Designing a minibinder for a Myxococcota aldo/keto reductase

A tyrosine on a helix is the landmark of this site on the target, an aldo/keto reductase from Myxococcota. Around it lie a proline, an exposed strand and several arginines. The binder is a 63-residue miniprotein with a three-stranded sheet. Every structure and binding effect described here is a computer prediction, not a measurement.

Target sequence: MRMRRLGPDGPTVSVVGLGGMLLSISGRPPVDQAVRVIQTALDNGVTLIDTADAYCLDESDFHHNERLIARTLIGRTEEVTVMTKVGCRRPGGAWTVDGDPKYLTQAVESSLRAFDKDCLEVVTLHSPDVRVPFEESVGALARLREQGKIRHVGLSNVSVEHIERARAVTPILCVQNRWNPLAREVEKNGVLEYCRKHELGFVAYAPFGGTLGAPTLTTLGKLGEQARRRRMSPYRLVLAWMLNKSPVSFVIPGARRPESVEDTAPAGAVELDADAVRAIENSLPTP

Starting binder: EVVVAFLVNIADLDDDELEKLKKELAKLARKETGIDSDDEDDFEAEIFHGPDDGEAFILIILP

Predicted complex (target, then binder):
């Protein structure tokens, strides 16, 4: 498992993390299986776990994933970095954004209670709320950092402009945006290069196209030839490709079963030179 | 050999529906690669189950 520093003054963590969402939304596994997923990740050298207060079924179930992770980690001695998020709500199971500074402050305090901690290692603003001046949302997290309730601030679902505006308010550790072979905007819109240039961690979410399922058939072209040549699953190959495209990238594949973690975690040890990265890219379908 | 990868959801498919899907994917793989075949069953398929329920990569292998 390769290790990288997660942004400026950040922890050194595994390049493959665990995305917690599938353990706590609709179709969640039994609790014993969810615990085994987390334990399997740790046993495979994962030291980064991504969660959010909104990883739940609905508002009555808020903090479900945070509590699951917190309980599972009590029995472990490994040093694990947990990233959580605030700024979403779950009315009736729907996803809404709330970037109000008062709400964000209350949400972080609720997450502190869910983890039973005085300080959260990384708190990410889950998404910009277009109804709230962005600096005000970031400002709420900045004040919590100054109070010692948050060690590091992250951003999610942001542009380069958002990152620059946020960095004028407080230090930013990392950026978490969608990145996969079908959603490659971060390679073109400047976000991935901005993170590389300024040594911010870049955390890829939805590395296989995401959990928002319409049943769709999607071709990935000749990616299968590259996977077979290298004797690995297409899932592991995709993760390895993203990890080798940038020195600041991290991936957080989800899982509902321990076997998925056993397949995805070894991507953190796969080295691909520039020719291999190019061959994999050329195997993808033309847009 | 030529290998085409598909990302699909197979959660609600029985064995017959899965075999039908593999044949449909083989037709698409031949169209995408331009490989012509007189036998619609002249292919292999490998399935890699994903992290989410029913999500899979299916690799179609054309000789």
């Amino acid at each position: 498992m390769r290790m990288r520093r997660l942004g400026p003054d950040g922890p050194t963590v595994s390049v493959v993390g665990l995305g917690g969402m599938l353990l706590s939304i609709s179709g969640r596994p039994p609790v014993d299986q969810a615990v085994r997923v987390i334990q399997t990740a740790l046993d495979n050298g994962v030291t980064l776990i991504d969660t959010a207060d909104a990883y739940c079924l609905d508002e009555s179930d808020f903090h479900h994933n945070e509590r699951l992770i917190a309980r599972t980690l009590i029995g472990r001695t490994e040093e694990v970095t947990v990233m959580t998020k605030v700024g979403c709500r779950r009315p009736g199971g729907a996803w809404t954004v709330d970037g109000d500074p008062k709400y964000l402050t209350q949400a972080v305090e609720s997450s502190l209670r869910a983890f039973d901690k005085d300080c959260l290692e990384v708190v990410t603003l889950h998404s910009p709320d277009v109804r709230v001046p962005f600096e005000e949302s970031v400002g709420a997290l900045a004040r919590l950092r100054e109070q010692g309730k948050i060690r590091h601030v992250g951003l999610s679902n942001v542009s380069v402009e958002h990152i620059e505006r946020a960095r004028a308010v407080t230090p930013i550790l990392c950026v978490q945006n969608r990145w996969n072979p079908l959603a490659r905007e971060v390679e073109k819109n400047g976000v991935l290069e901005y993170c590389r240039k300024h040594e911010l961690g870049f955390v890829a979410y939805a590395p296989f196209g995401g959990t928002l399922g319409a049943p769709t058939l999607t071709t990935l072209g000749k990616l299968g030839e590259q996977a077979r040549r290298r004797r690995m699953s297409p899932y592991r190959l995709v993760l390895a490709w993203m990890l080798n495209k940038s020195p600041v990238s991290f991936v957080i594949p989800g899982a509902r079963r321990p076997e998925s973690v056993e397949d995805t975690a070894p991507a953190g040890a796969v080295e691909l030179d520039a020719d291999a990265v190019r061959a994999i890219e050329n195997s993808l379908p033309t847009p | 050999e030529v290998v085409v990868a598909f990302l699909v959801n197979i959660a609600d498919l029985d064995d017959d529906e899965l075999e039908k899907l593999k044949k449909e994917l083989a037709k698409l793989a031949r169209k995408e690669t331009g490989i012509d075949s007189d036998d619609e069953d002249d292919f292999e398929a490998e399935i890699f189950h994903g992290p989410d329920d029913g999500e899979a990569f299916i690799l179609i292998i054309l000789p």

At the start, the binder's first strand pairs with the target's Thr218 to Gly221 through backbone hydrogen bonds. Binder Phe48 and Phe57 rest against that landmark, target Tyr235, and its neighbour Pro234. Binder Glu1 and Glu46 form salt bridges with target Arg228, while Asp52 forms one with target Arg256. Each round mutates the reference, meaning the best design so far, and is compared with it.

Round 1. What happens with Ala56Glu and Phe57Ile, neighbours in the binder's third strand?

Result: The ranking is about the same, and the reference stays. Ile57 keeps the phenylalanine's packing on target Leu220, Pro234 and Tyr235, along with its backbone hydrogen bond to Tyr235, which suggests that an aromatic ring is not essential here. Glu56 only grazes Tyr235, as the alanine does.

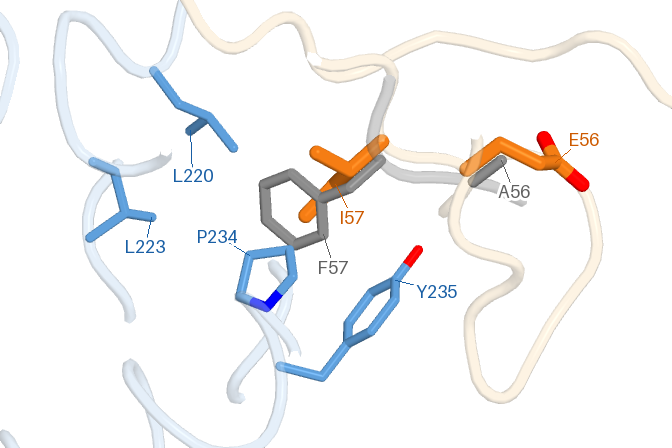
Phe57Ile and Ala56Glu beside target Leu220, Pro234 and Tyr235, with old side chains in gray, new ones in orange and target residues in blue. These views use one predicted model apiece and draw its polar contacts as dashes; a bond that most other predictions lack is treated as absent in the text.

Round 2. How does Pro51Asn fare in the loop between the second and third strands?

Result: It ranks worse and is dropped. The proline packs on target Phe208 and Tyr235. Asparagine keeps Phe208 and the backbone bond to target Arg256, and adds a hydrogen bond to Gly254, but leaves Tyr235. Binder Phe57 also loses its hydrogen bond to Tyr235. In this background, the new polar contact apparently does not make up for those losses.

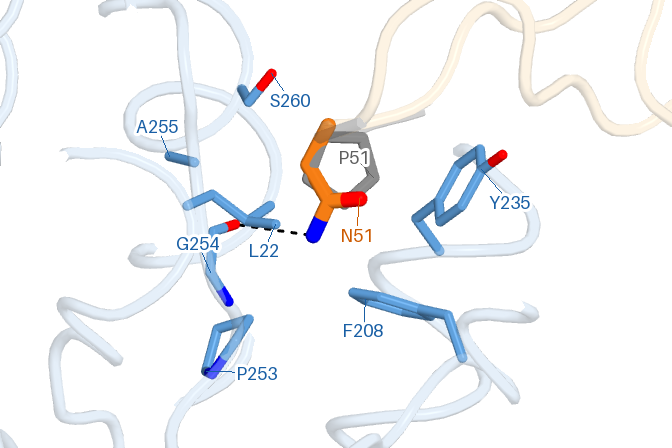
Pro51Asn with target Phe208, Tyr235 and Gly254.

Round 3. What comes of combining Asn9His, Asp53Asn and Phe57Ile?

Result: The trio is predicted to improve binding and becomes the reference. Asn53 in the loop packs on target Arg256, which the aspartate only brushes. His9 in the first strand remains at the fringe, near target Thr216, and Ile57 preserves the phenylalanine's contacts. Binder Leu7 also gains packing on target Leu220. No single mutation can be given the credit.

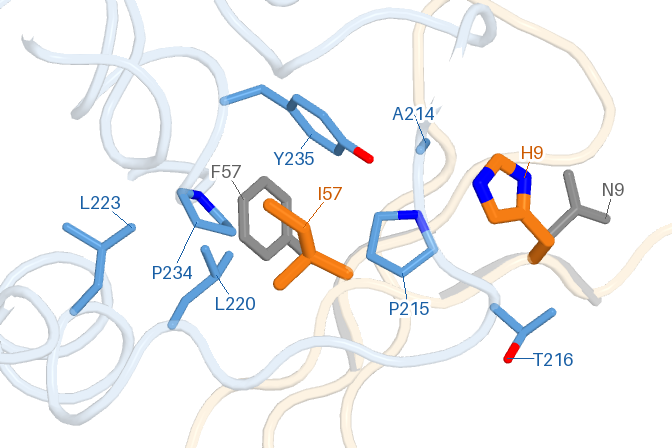
Phe57Ile and Asn9His with target Thr216, Leu220, Pro234 and Tyr235.

Round 4. What do Glu1Tyr, Val8Thr and Glu46Met do together?

Result: This variant ranks far worse, with no reliable placement on the target, and is set aside. In the reference, Glu1 at the chain's start and Glu46 in the second strand both pair with target Arg228, whereas Val8 hardly reaches the target. Removing both negative charges is a plausible cause, though the three mutations are not tested separately.

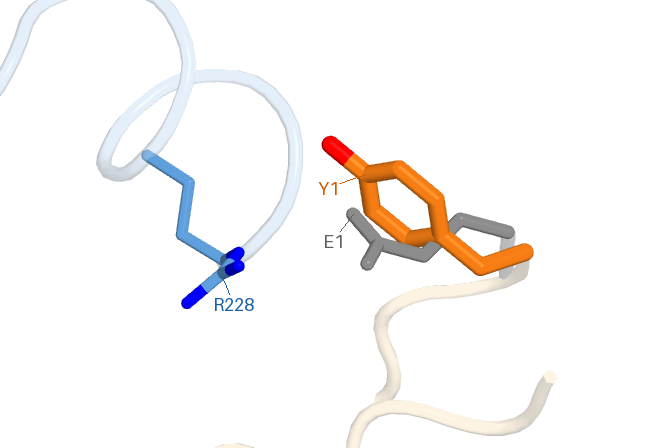
Glu1Tyr near target Arg228, with the variant overlaid on the reference's pose.

Round 5. How does the third strand respond to Leu59Ala?

Result: The mutation is predicted to impair binding, so leucine stays. Leu59 lies against target Gly224 and Arg228, while alanine makes no lasting contact. Binder Val3 also loses its packing on Arg228 and its hydrogen bond to target Glu225. Glycine leaves a helix surface open, and a sizeable nonpolar side chain is probably needed to cover it.

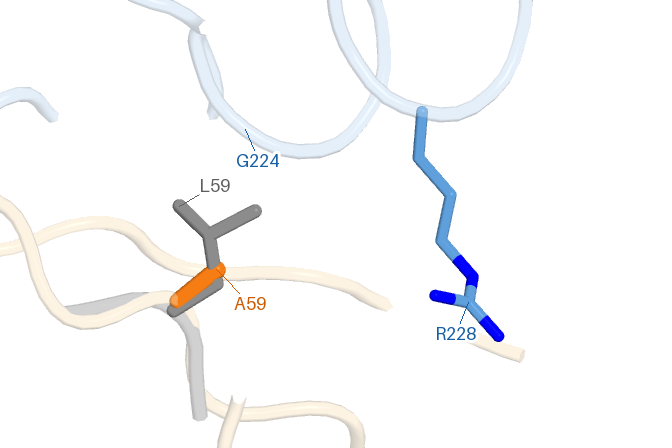
Leu59Ala opposite target Gly224 and Arg228.

Round 6. What follows from Phe48Glu in the second strand together with Pro51Asp?

Result: The pair ranks far worse and is rejected; the complex cannot be modelled with confidence. In the reference, Phe48 covers target Ser233, Pro234 and Tyr235, and Pro51 lies on Phe208 and Tyr235. Acidic groups are costly to take out of water, so they likely suit this largely nonpolar patch poorly, even with arginines nearby.

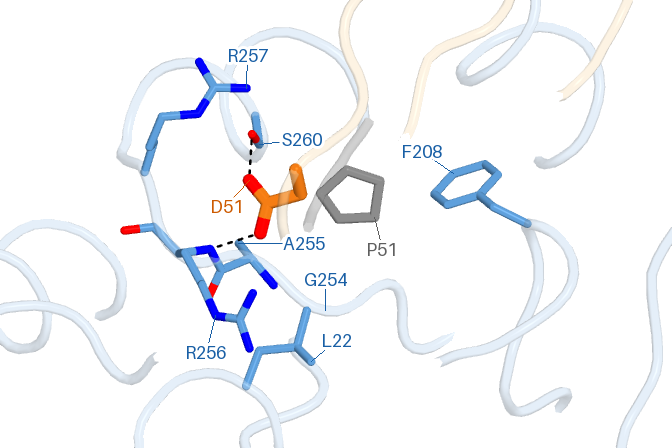
Pro51Asp with target Phe208, Arg256 and Arg257.

Round 7. What is the effect of Glu55Tyr in the third strand?

Result: It ranks better, and Tyr55 joins the reference. The glutamate hydrogen-bonds to target Tyr235. Tyrosine instead packs on target Gly210 and hydrogen-bonds to the backbone of Ala214 and Pro215, while binder Val8 and His9 gain packing on target Leu217 and Thr216. A ring tipped with a hydroxyl seems well matched to a loop offering both bare surface and exposed backbone.

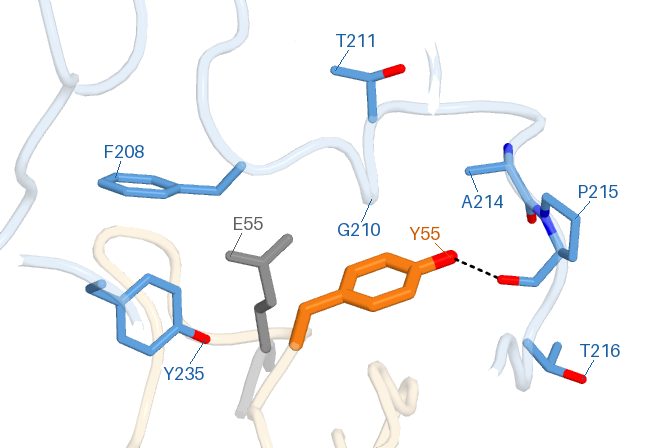
Glu55Tyr with target Gly210, Ala214, Pro215 and Tyr235.

Round 8. Where do Val3Thr, His9Tyr and Asp52Ala leave the design?

Result: It ranks worse, and none of them is kept. In the first strand, Thr3 retains valine's contacts with target Gly224, Glu225 and Arg228, and Tyr9 retains histidine's with Thr216. Position 52 touches the target only lightly, before and after. The contacts do not explain the drop.

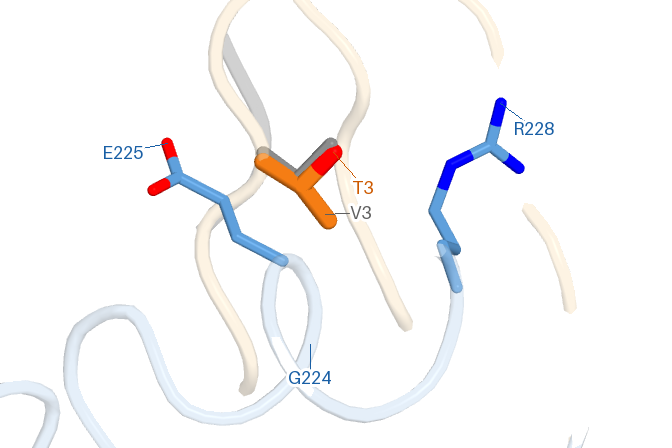
Val3Thr beside target Gly224, Glu225 and Arg228.

Round 9. What does Ala56Glu do by itself?

Result: It is predicted to impair binding greatly, and the reference stands. Both side chains merely skim target Tyr235. The losses appear elsewhere: binder Val8 and His9 give up their packing on target Leu217 and Thr216, and Tyr55 loses its hydrogen bond to Ala214. Given the unchanged ranking in round 1, the effect of Glu56 seems to depend on the surrounding sequence.

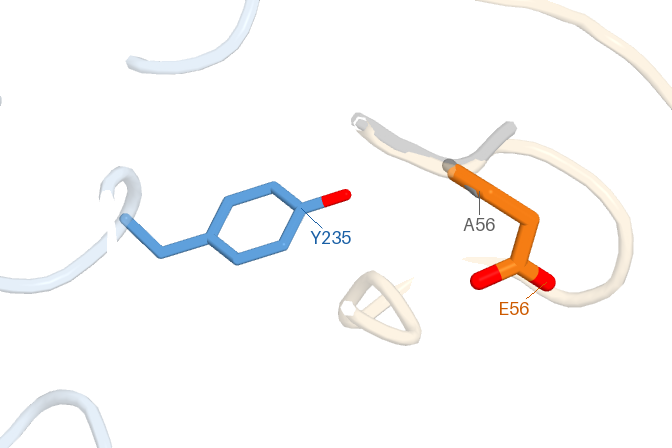
Ala56Glu next to target Tyr235.

Round 10. How do Ala5Glu and Phe6Asn play out in the first strand?

Result: The design ranks far worse, has no dependable bound arrangement, and is discarded. In the reference, Ala5 bonds backbone to backbone with target Leu220 and Gly221 and packs on Leu220, while Phe6 lies on Leu217 and Thr219. Putting a larger, charged residue and a polar one in their places may disrupt the pairing of the two strands.

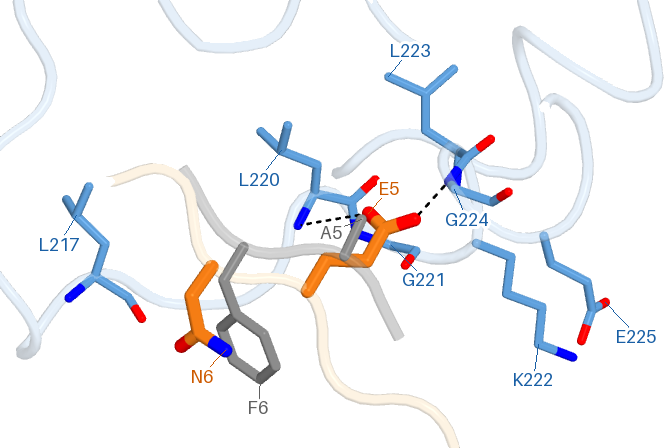
Ala5Glu and Phe6Asn along target Leu217, Leu220 and Gly221.

Round 11. What happens to the third strand with Tyr55Glu, Ile57Phe and Leu59Gln?

Result: A large loss of binding is predicted, so the reference holds. Glu55 gives up the tyrosine's hydrogen bonds to target Ala214 and Pro215, and Phe57 makes the same contacts as isoleucine. Gln59 keeps target Gly224 but trades Arg228 for Pro234. Binder Ala5 and Leu7 also lose their packing on target Leu220. The loss fits rounds 5 and 7, but cannot be divided among the mutations.

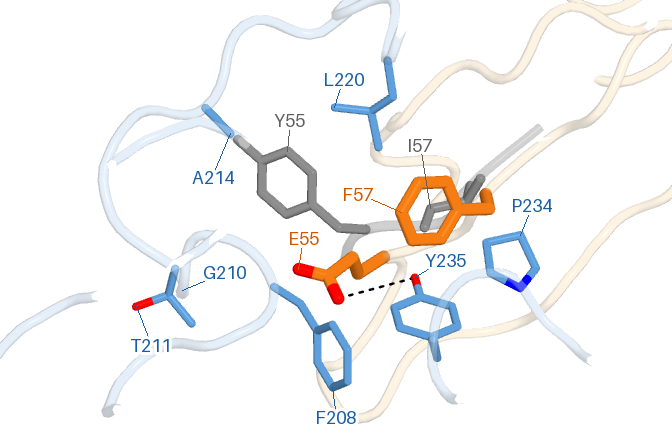
Ile57Phe and Tyr55Glu with target Gly210, Ala214, Leu220 and Tyr235.

Round 12. What about Leu25Phe in the binder's helix, paired with Asn53Leu?

Result: The combination ranks far worse and is not carried forward. Phe25 rests on target Leu217 as leucine does, and Leu53 packs on Arg256, which asparagine only skirts in this reference. Binder Phe6 loses contact with target Thr219, and Gly50 loses its hydrogen bond to Arg257. These modest shifts do not clearly account for so large a fall.

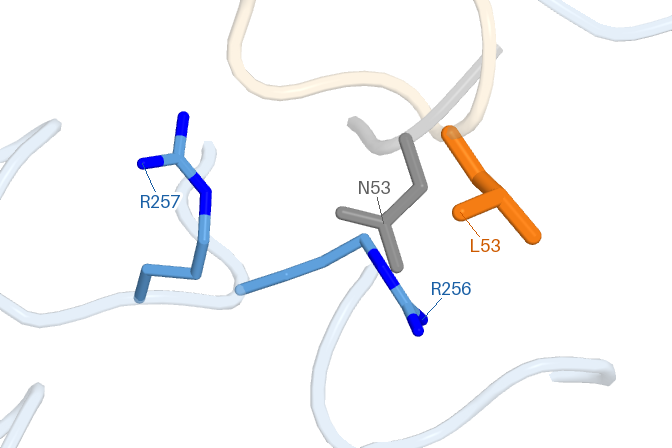
Asn53Leu near target Arg256 and Arg257.

Round 13. How does Phe48Trp fare alongside Pro51Asn?

Result: Together they rank better and form the new reference. Trp48 keeps the phenylalanine's contacts with target Ser233, Pro234 and Tyr235. Asn51 retains Phe208 but loses the proline's other contacts, while binder Asp52 gains a backbone hydrogen bond to target Arg256. Pro51Asn alone ranks worse in round 2, so the broader tryptophan ring or a resettled loop may compensate here. The background also differs, and Trp48 is never tested alone.

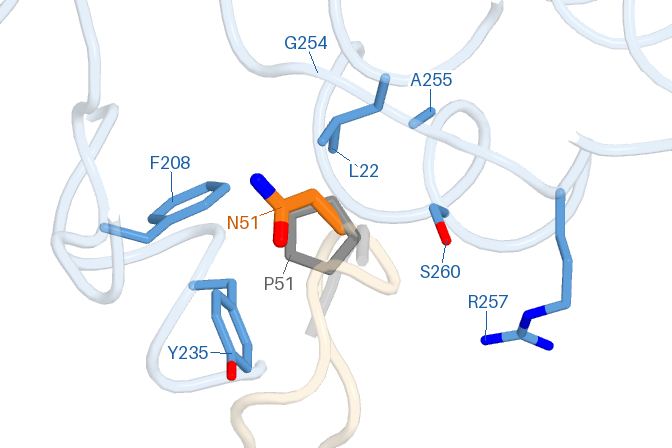
Pro51Asn with target Phe208, Tyr235, Gly254 and Arg257.

Round 14. What do Ala5Glu and Asp52Glu do in combination?

Result: They rank far worse, yield no trustworthy pose, and are dropped. In this reference, Asp52 forms a salt bridge with target Arg257 and hydrogen-bonds to Ser260 and the backbone of Arg256 and Arg257. Glutamate keeps the charge but may be too long for that network. Ala5Glu, facing target Leu220, is also a suspect because it recurs from round 10, though neither round isolates it.

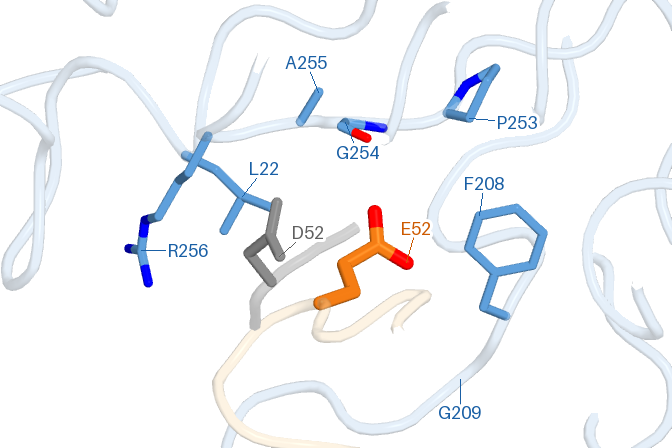
Asp52Glu near target Phe208, Ala255 and Arg256, with the variant overlaid on the reference's pose.

Round 15. What is the outcome of Tyr55Asn?

Result: Predicted binding is greatly impaired, and tyrosine stays. Asparagine hydrogen-bonds to the backbone of target Phe208, but forfeits the packing on Gly210 and the bonds to Ala214 and Pro215. Binder His9 also loses its packing on target Thr216. As with glutamate, hydrogen bonding alone seems a poor substitute for tyrosine's reach and flat ring.

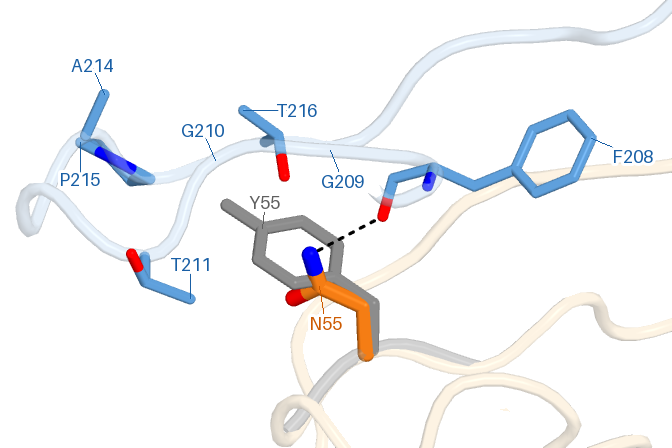
Tyr55Asn with target Phe208, Gly210, Ala214 and Pro215.

Round 16. What comes of Ala56Glu together with Ile57Met?

Result: The pair is predicted to improve binding and becomes the reference. Met57 keeps isoleucine's contacts with target Leu220, Pro234 and Tyr235, and its longer, flexible chain also reaches Phe208. Glu56 now hydrogen-bonds to Tyr235, which it does not do in rounds 1 or 9. Methionine or the earlier mutations may make that bond possible, but the gain belongs to the pair.

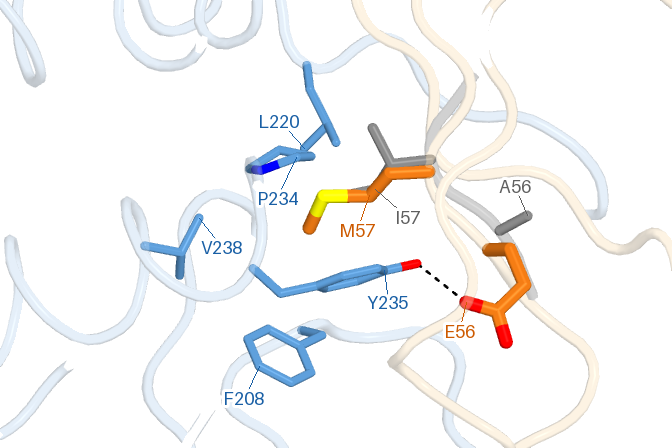
Ile57Met and Ala56Glu with target Phe208, Leu220, Pro234 and Tyr235.

The design from round 16 is the best overall. It ranks far better than the start, and its interface is predicted with confidence. It carries Asn9His, Phe48Trp, Pro51Asn, Asp53Asn, Glu55Tyr, Ala56Glu and Phe57Met.

Final binder: EVVVAFLVHIADLDDDELEKLKKELAKLARKETGIDSDDEDDFEAEIWHGNDNGYEMILIILP

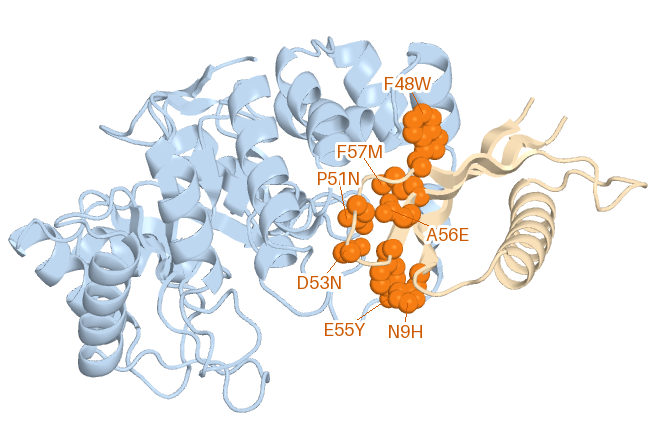
The whole final complex, with the target in pale blue, the binder in pale orange and side chains that differ from the start as orange spheres.

For this target, the predictions favor a binder whose first strand pairs with the target's Thr216 to Gly221, with small Ala5 and nonpolar Phe6 and Leu7 along the seam. They favor an aromatic residue at binder position 48 and a large nonpolar one at 57, covering target Pro234 and Tyr235. The clearest single-residue evidence supports binder Tyr55, reaching the target loop from Gly210 to Pro215, and Leu59, covering target Gly224. At the edges, the favored design keeps binder Glu1 and Glu46 beside target Arg228, and Asp52 beside target Arg257.

The predictions argue against shrinking position 59 or replacing Tyr55 with a smaller polar residue. On evidence from combined mutations only, they also discourage acidic residues at 5, 48 and 51, and removing both partners of target Arg228. Binder Asn51 and Glu56 each rank worse when introduced alone, so they are favored only in combinations like those of the final design.